Side-chain recognition between a minibinder and a BRCT domain-containing protein

The starting design is a helical minibinder of 92 residues, set against a BRCT domain-containing protein from Lactobacillales. All structures here, and every gain, loss or tie, are computed rather than measured.

Target sequence: MTEHVKDKKFVITGRLATFSREEAIELIKNKGAMIQPMVTPKTDYLVKGYFQLDLFNEDKKTRKLVLAEQLISKGYPIMIISEHSFLEMMK

Starting design: SLAALRTLEKEVANLKDSLAFLKFLIDEDIAAGKGQEPEVQRIIAKYKILKAKADKLEAEVAGAAPDKATIDALKKKLDNIERAMDNVFGDD

The two are predicted to dock like this:
């Protein structure tokens, strides 16, 4: 099952396990989608990568993630997705 | 090609929309009395530089021939601005 991503707007935050940020941007553009350097009300997807964790640390939030959560709470249809979900969309 | 040039125009417009929203967030911080915070001042300085580069790039794209070499050079400039803007918040 292939999702249509043409003209969808992506933001990446955190570290990706599979490939560099540059490789992810190239994949997005090759599918006809767009990369955004920050979250806006027009963002479709925020790809949430990994952050450093230990047994007792709370998960740290980037400013991109905080802004996305604020906009979602205001009703904007932004989806926060995992790297795995992102890779499935790019197939 | 002309299609590649039109795609580049859309990408530049998308960048300028992102800059406009960054400006809106800056203005909110200033209105909330946060204009002198070091982080806000750092973001303002980066915004001014990135806005100038984006405006220049927009003009260059508008006057560009649709040949591959010209488009590739402009795409590199766009990528550089996008990378710099991605670092505005100091994300990983």
């Amino acid at each position: 099952m292939t999702e249509h991503v043409k003209d969808k707007k992506f933001v990446i935050t955190g570290r990706l396990a599979t490939f560099s940020r540059e490789e992810a941007i190239e994949l997005i553009k090759n599918k006809g989608a767009m990369i955004q350097p920050m979250v806006t009300p027009k963002t479709d997807y925020l790809v949430k990568g990994y952050f450093q964790l230990d047994l007792f640390n709370e998960d740290k939030k980037t400013r991109k993630l905080v802004l996305a959560e604020q906009l979602i709470s205001k009703g904007y249809p932004i989806m926060i997705i995992s790297e795995h979900s992102f890779l499935e969309m790019m197939k | 090609s002309l299609a590649a040039l039109r795609t580049l125009e859309k990408e530049v417009a998308n960048l300028k929309d992102s800059l406009a929203f960054l400006k809106f967030l800056i203005d909110e911080d200033i209105a909330a009395g946060k204009g002198q915070e070091p982080e806000v001042q750092r973001i303002i300085a980066k915004y001014k530089i990135l806005k100038a580069k984006a405006d220049k790039l927009e003009a260059e794209v508008a006057g560009a021939a649709p040949d591959k070499a010209t488009i590739d050079a402009l795409k590199k400039k766009l990528d550089n601005i996008e990378r710099a803007m991605d670092n505005v918040f100091g994300d990983d």

The binder lays helices 1 and 3 across target residues M34 to P41, with its S18, F21, L22 and M85 packed around the target's P37 and M38. Acidic binder residues meet the surrounding target lysines and arginines, and the binder's tail lies beside target T62 and R63. Mutations always refer to the binder, and each design is compared with the baseline, the best design so far.

Design 1. E39D shortens a helix 2 glutamate that forms a salt bridge with target R63. With it in place, the binder is predicted to match the baseline. The aspartate makes no lasting contact, so the bridge probably contributes little.

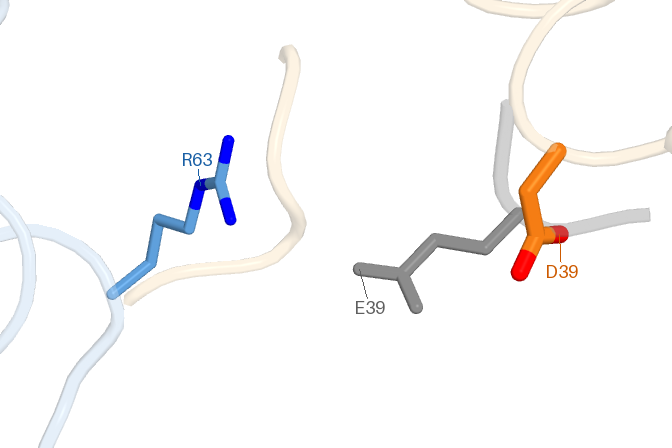
E39D beside target R63, with the old side chain gray, the new one orange and target residues blue. Each close-up shows one of several predicted models, with close polar atoms joined by dashes; the text goes by what most predictions agree on, which may be fewer bonds.

Design 2. N14W replaces a helix 1 asparagine that packs against target M34 and hydrogen-bonds to target Q36 and the I35 backbone. The mutation is computed to be strongly unfavorable to binding. Tryptophan keeps only the M34 packing, suggesting that bulk cannot replace a small amide bonded to the edge of a strand.

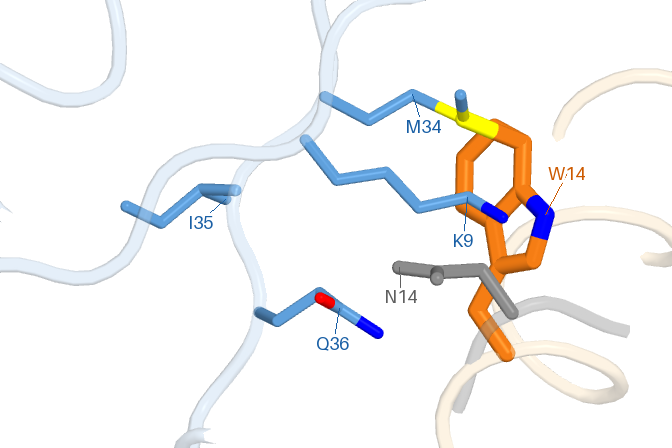
N14W near target M34, I35 and Q36.

Design 3. E39L removes the charge that pairs with target R63. It counts as neutral for predicted binding. Leucine only grazes R63, further evidence that this salt bridge is dispensable.

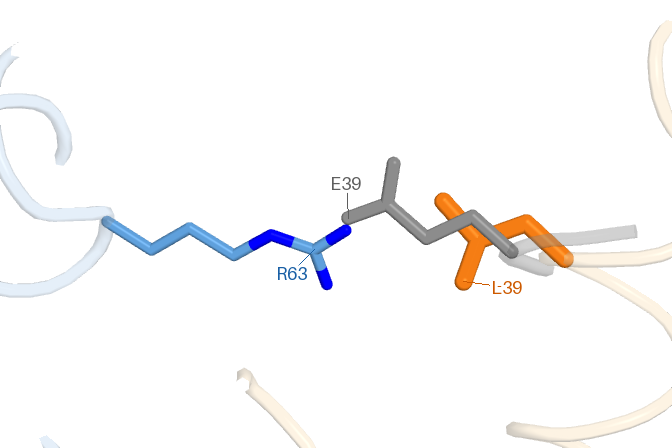
E39L beside target R63.

Design 4. L15Q+D91E alters a helix 1 leucine that brushes target P37 and a tail aspartate that rests on target T62 and hydrogen-bonds to the R63 backbone. The binder is predicted to fall far below the baseline. E91 turns to target T13 and K64, Q15 skims target I35 and P37, and binder M85 loses target M38. Either mutation could be responsible.

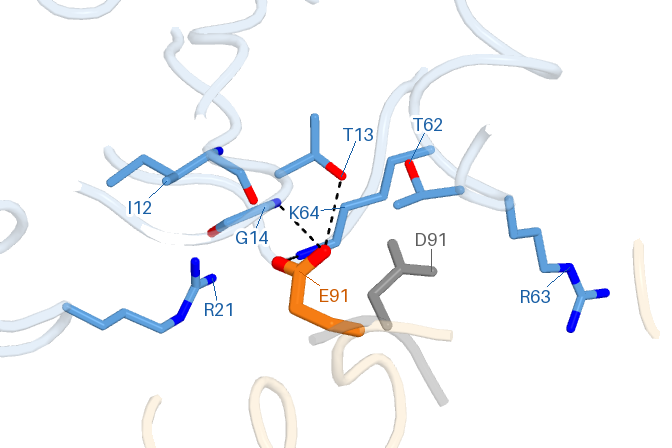
D91E among target T13, T62, R63 and K64.

Design 5. E82A+D86T removes helix 3 carboxylates that pair with the target, E82 with K29 and D86 with R21 and K64. The combination is unfavorable to modelled binding. Both replacements barely reach the target, and binder F21 loses target M38. The missing salt bridges are a plausible cause, though the mutations cannot be judged separately.

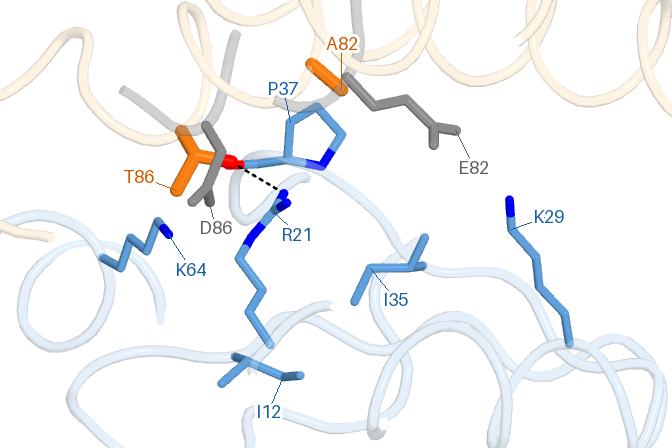
E82A+D86T near target R21, K29, P37 and K64.

Design 6. E11Q neutralizes a helix 1 glutamate that bridges to target K29. It is a predicted winner and enters the baseline. Glutamine lies only loosely against target K29 and M34, and binder F21 leaves target M38. These contacts do not explain the gain.

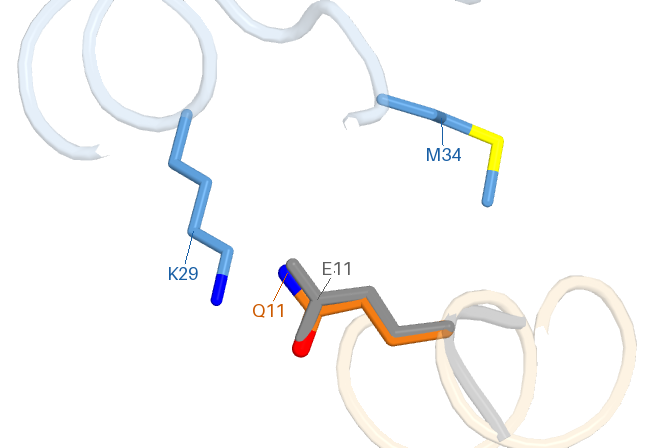
E11Q beside target K29 and M34.

Design 7. I43K+D91S changes a helix 2 isoleucine that grazes target R63, along with the aspartate held against target T62 and R63. The binder is expected to underperform the baseline. K43 finds no stable partner, S91 loses the backbone hydrogen bond, and binder F89 and D92 lose packing on target R63 and K64. A loosened tail may be the cause, but neither mutation is isolated.

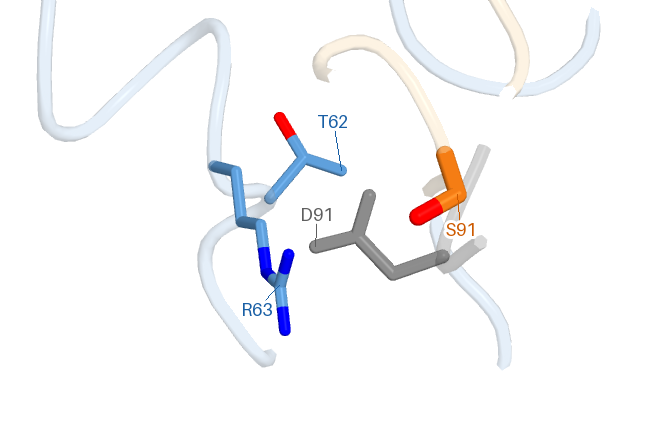
D91S beside target T62 and R63.

Design 8. D91M changes only the aspartate that caps the target's R63 backbone. The mutation is computed to be unfavorable to binding. Methionine makes no persistent contact, and a new backbone hydrogen bond from binder F89 to target R63 does not make up the loss. With the glutamate and serine designs, this suggests that the site needs both a carboxylate and a short reach.

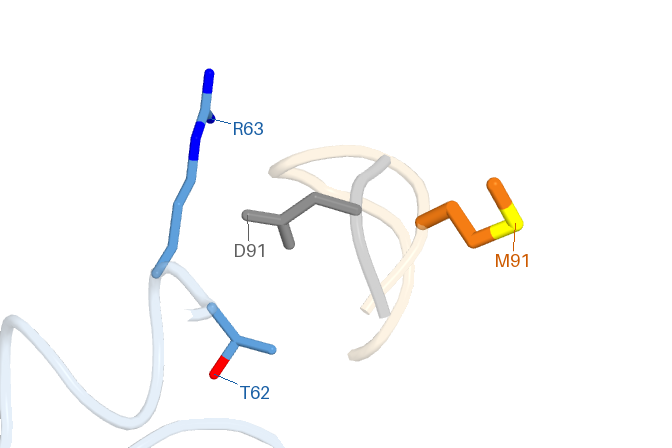
D91M beside target T62 and R63.

Design 9. F89I replaces a tail phenylalanine that lies against target R63. It is a loser for predicted binding. Isoleucine has only glancing contact with target M38, R63 and K64, and binder D92 stops packing on K64. A flat ring probably covers the arginine better than a short, branched side chain can.

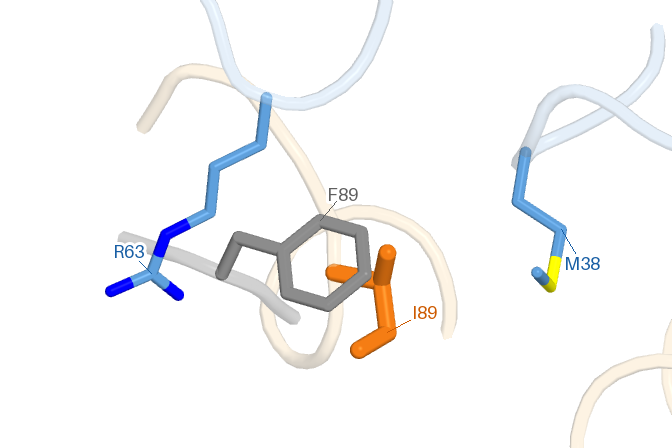
F89I near target M38 and R63.

Design 10. E82H replaces the helix 3 glutamate paired with target K29. With it in place, the binder is predicted to outbind the baseline, and H82 is carried forward. Histidine packs along target I35, Q36 and P37, although binder F21 loses target L67. Close packing on this stretch appears to be worth more than the salt bridge.

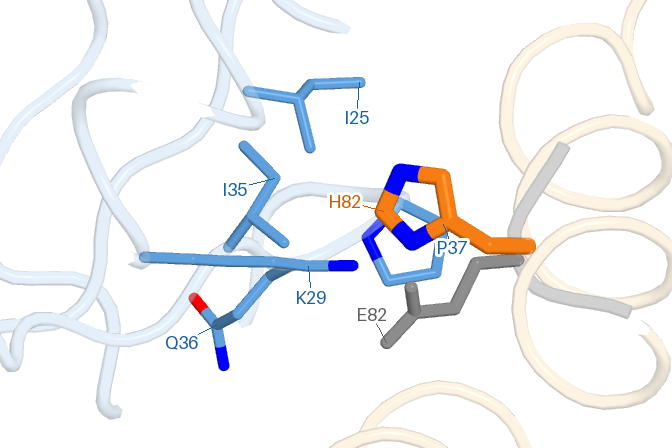
E82H near target K29, I35, Q36 and P37.

Design 11. H82I exchanges the ring lying on target I35, Q36 and P37 for an aliphatic side chain. The mutation is unfavorable to modelled binding. Isoleucine retains only I35, and the backbone of binder D92 loses a hydrogen bond to target R21. The position seems to reward the shape of histidine more than hydrophobicity.

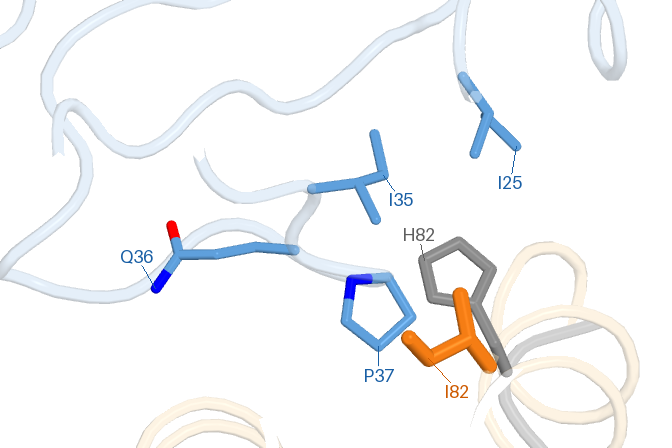
H82I near target I35, Q36 and P37.

Design 12. Q11D restores a negative charge where glutamine, in the current baseline, rests on target M34. It counts as neutral for predicted binding, and Q11 stays. Aspartate only brushes M34 and binder N14 loses target Q36, while binder K10 gains target D7 and M34. These shifts may cancel, and the tie argues against charge alone explaining the gain from E11Q.

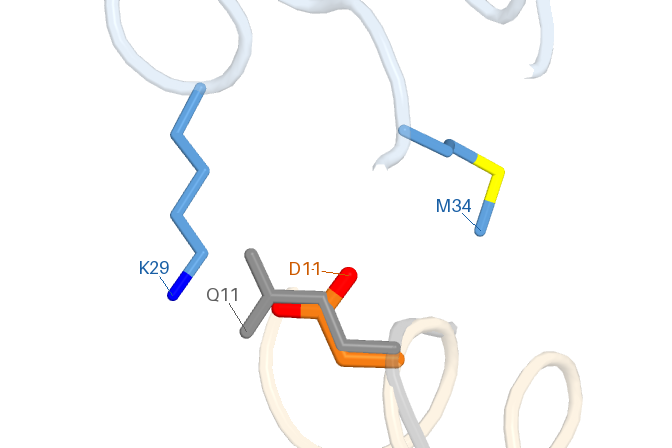
Q11D beside target K29 and M34.

Design 13. D86R reverses the charge of the aspartate that bridges target R21 and K64. The binder is predicted to fall well short of the baseline. Arginine packs on target R21 and P37 but brings its positive charge close to R21, and binder D91 loses target T62 and R63. Repulsion in place of attraction is the likely reason, perhaps also unsettling the tail.

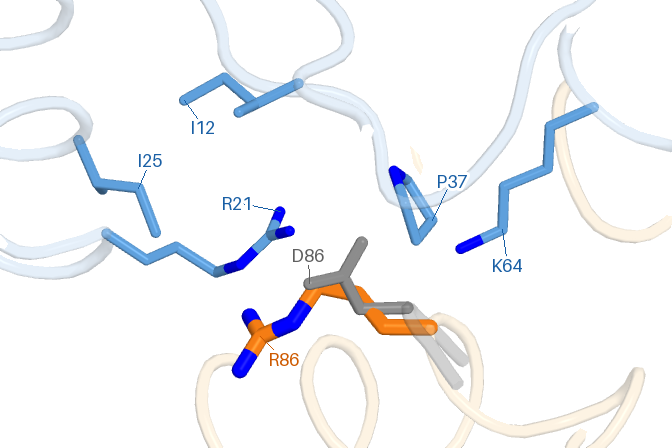
D86R near target R21, P37 and K64.

Design 14. Q11R+M85F enlarges the glutamine on target M34 and a helix 3 methionine on target P37 and M38. The pair is computed to favor binding, and both join the baseline. R11 packs on target K29 and M34 and hydrogen-bonds to the K29 and A33 backbones, while F85 keeps the methionine's partners. Binder K10 gains target D7 and M34 and binder F21 regains target L67, though binder N14 loses its bond to target Q36. Arginine's reach and a rigid ring could each help, so the credit cannot be divided.

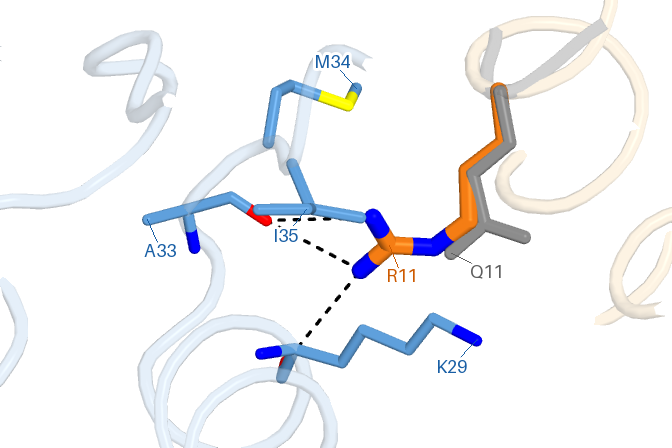
Q11R near target K29, A33 and M34.

Design 15. D86F puts an uncharged ring in place of the aspartate between target R21 and K64. It is a predicted loser for binding. Phenylalanine packs on target R21 and P37 without the salt bridges, and binder L15 slips off P37. The milder loss than with arginine suggests that giving up the negative charge is costly and reversing it more so.

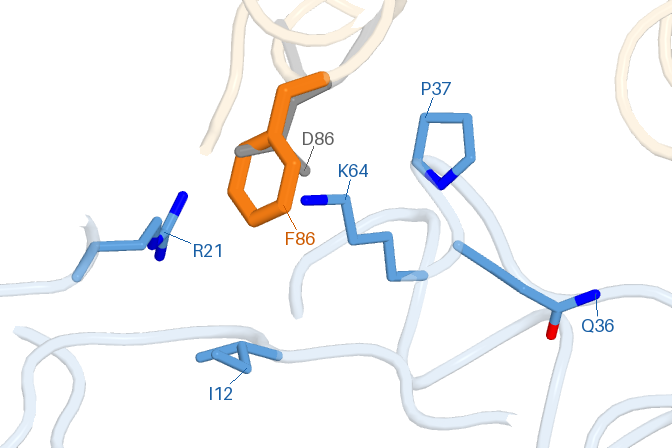
D86F near target R21, P37 and K64.

Design 16. D17Q neutralizes a helix 1 aspartate paired with target K42. The binder is expected to match the baseline, which keeps D17. Glutamine hydrogen-bonds to target K9 instead, apparently an even trade.

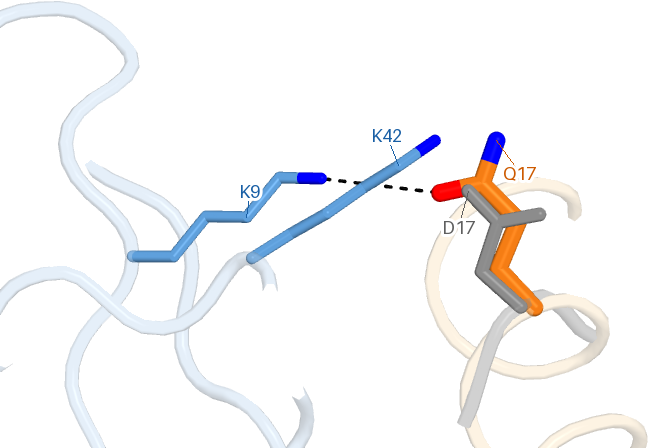
D17Q near target K9 and K42.

Design 17. K10R+R83K changes a helix 1 lysine that bridges to target D7 and packs on M34, and a helix 3 arginine that bridges to target E22. The pair is inconsequential for modelled binding and is not kept. R10 preserves the lysine's contacts, K83 has no steady partner, and binder F89 loses target M38. The E22 bridge may matter little, unless R10 offsets its loss.

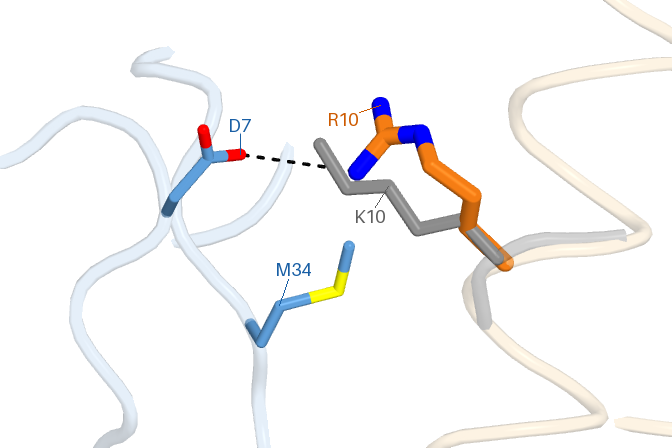
K10R beside target D7 and M34.

The best overall is design 14, which differs from the start by E11R+E82H+M85F and is predicted to bind far better, with a confidently modelled interface.

Final design: SLAALRTLEKRVANLKDSLAFLKFLIDEDIAAGKGQEPEVQRIIAKYKILKAKADKLEAEVAGAAPDKATIDALKKKLDNIHRAFDNVFGDD

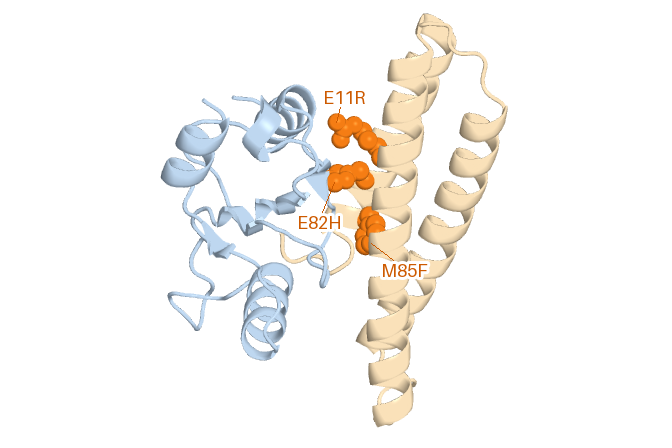
The final complex, with the target pale blue, the binder pale orange and side chains that differ from the start as orange spheres.

Against this target, the predictions favor close packing along its M34 to M38 stretch. Histidine suits binder position 82, and a small hydrogen-bonding amide suits position 14. Arginine at 11 and phenylalanine at 85 are favored as a pair. Binder S18, F21 and L22 complete this surface, though they are never varied.

At the target's basic patch of R21, R63 and K64, the predictions favor aspartate at binder positions 86 and 91 and an aromatic ring at 89. They disfavor tryptophan at 14, isoleucine at 82 or 89, methionine at 91, and a ring or, especially, a positive charge at 86. Salt bridges are not of equal value: those from binder positions 17 and 39 appear expendable, and those from 11 and 82 to target K29 can be given up with a predicted gain.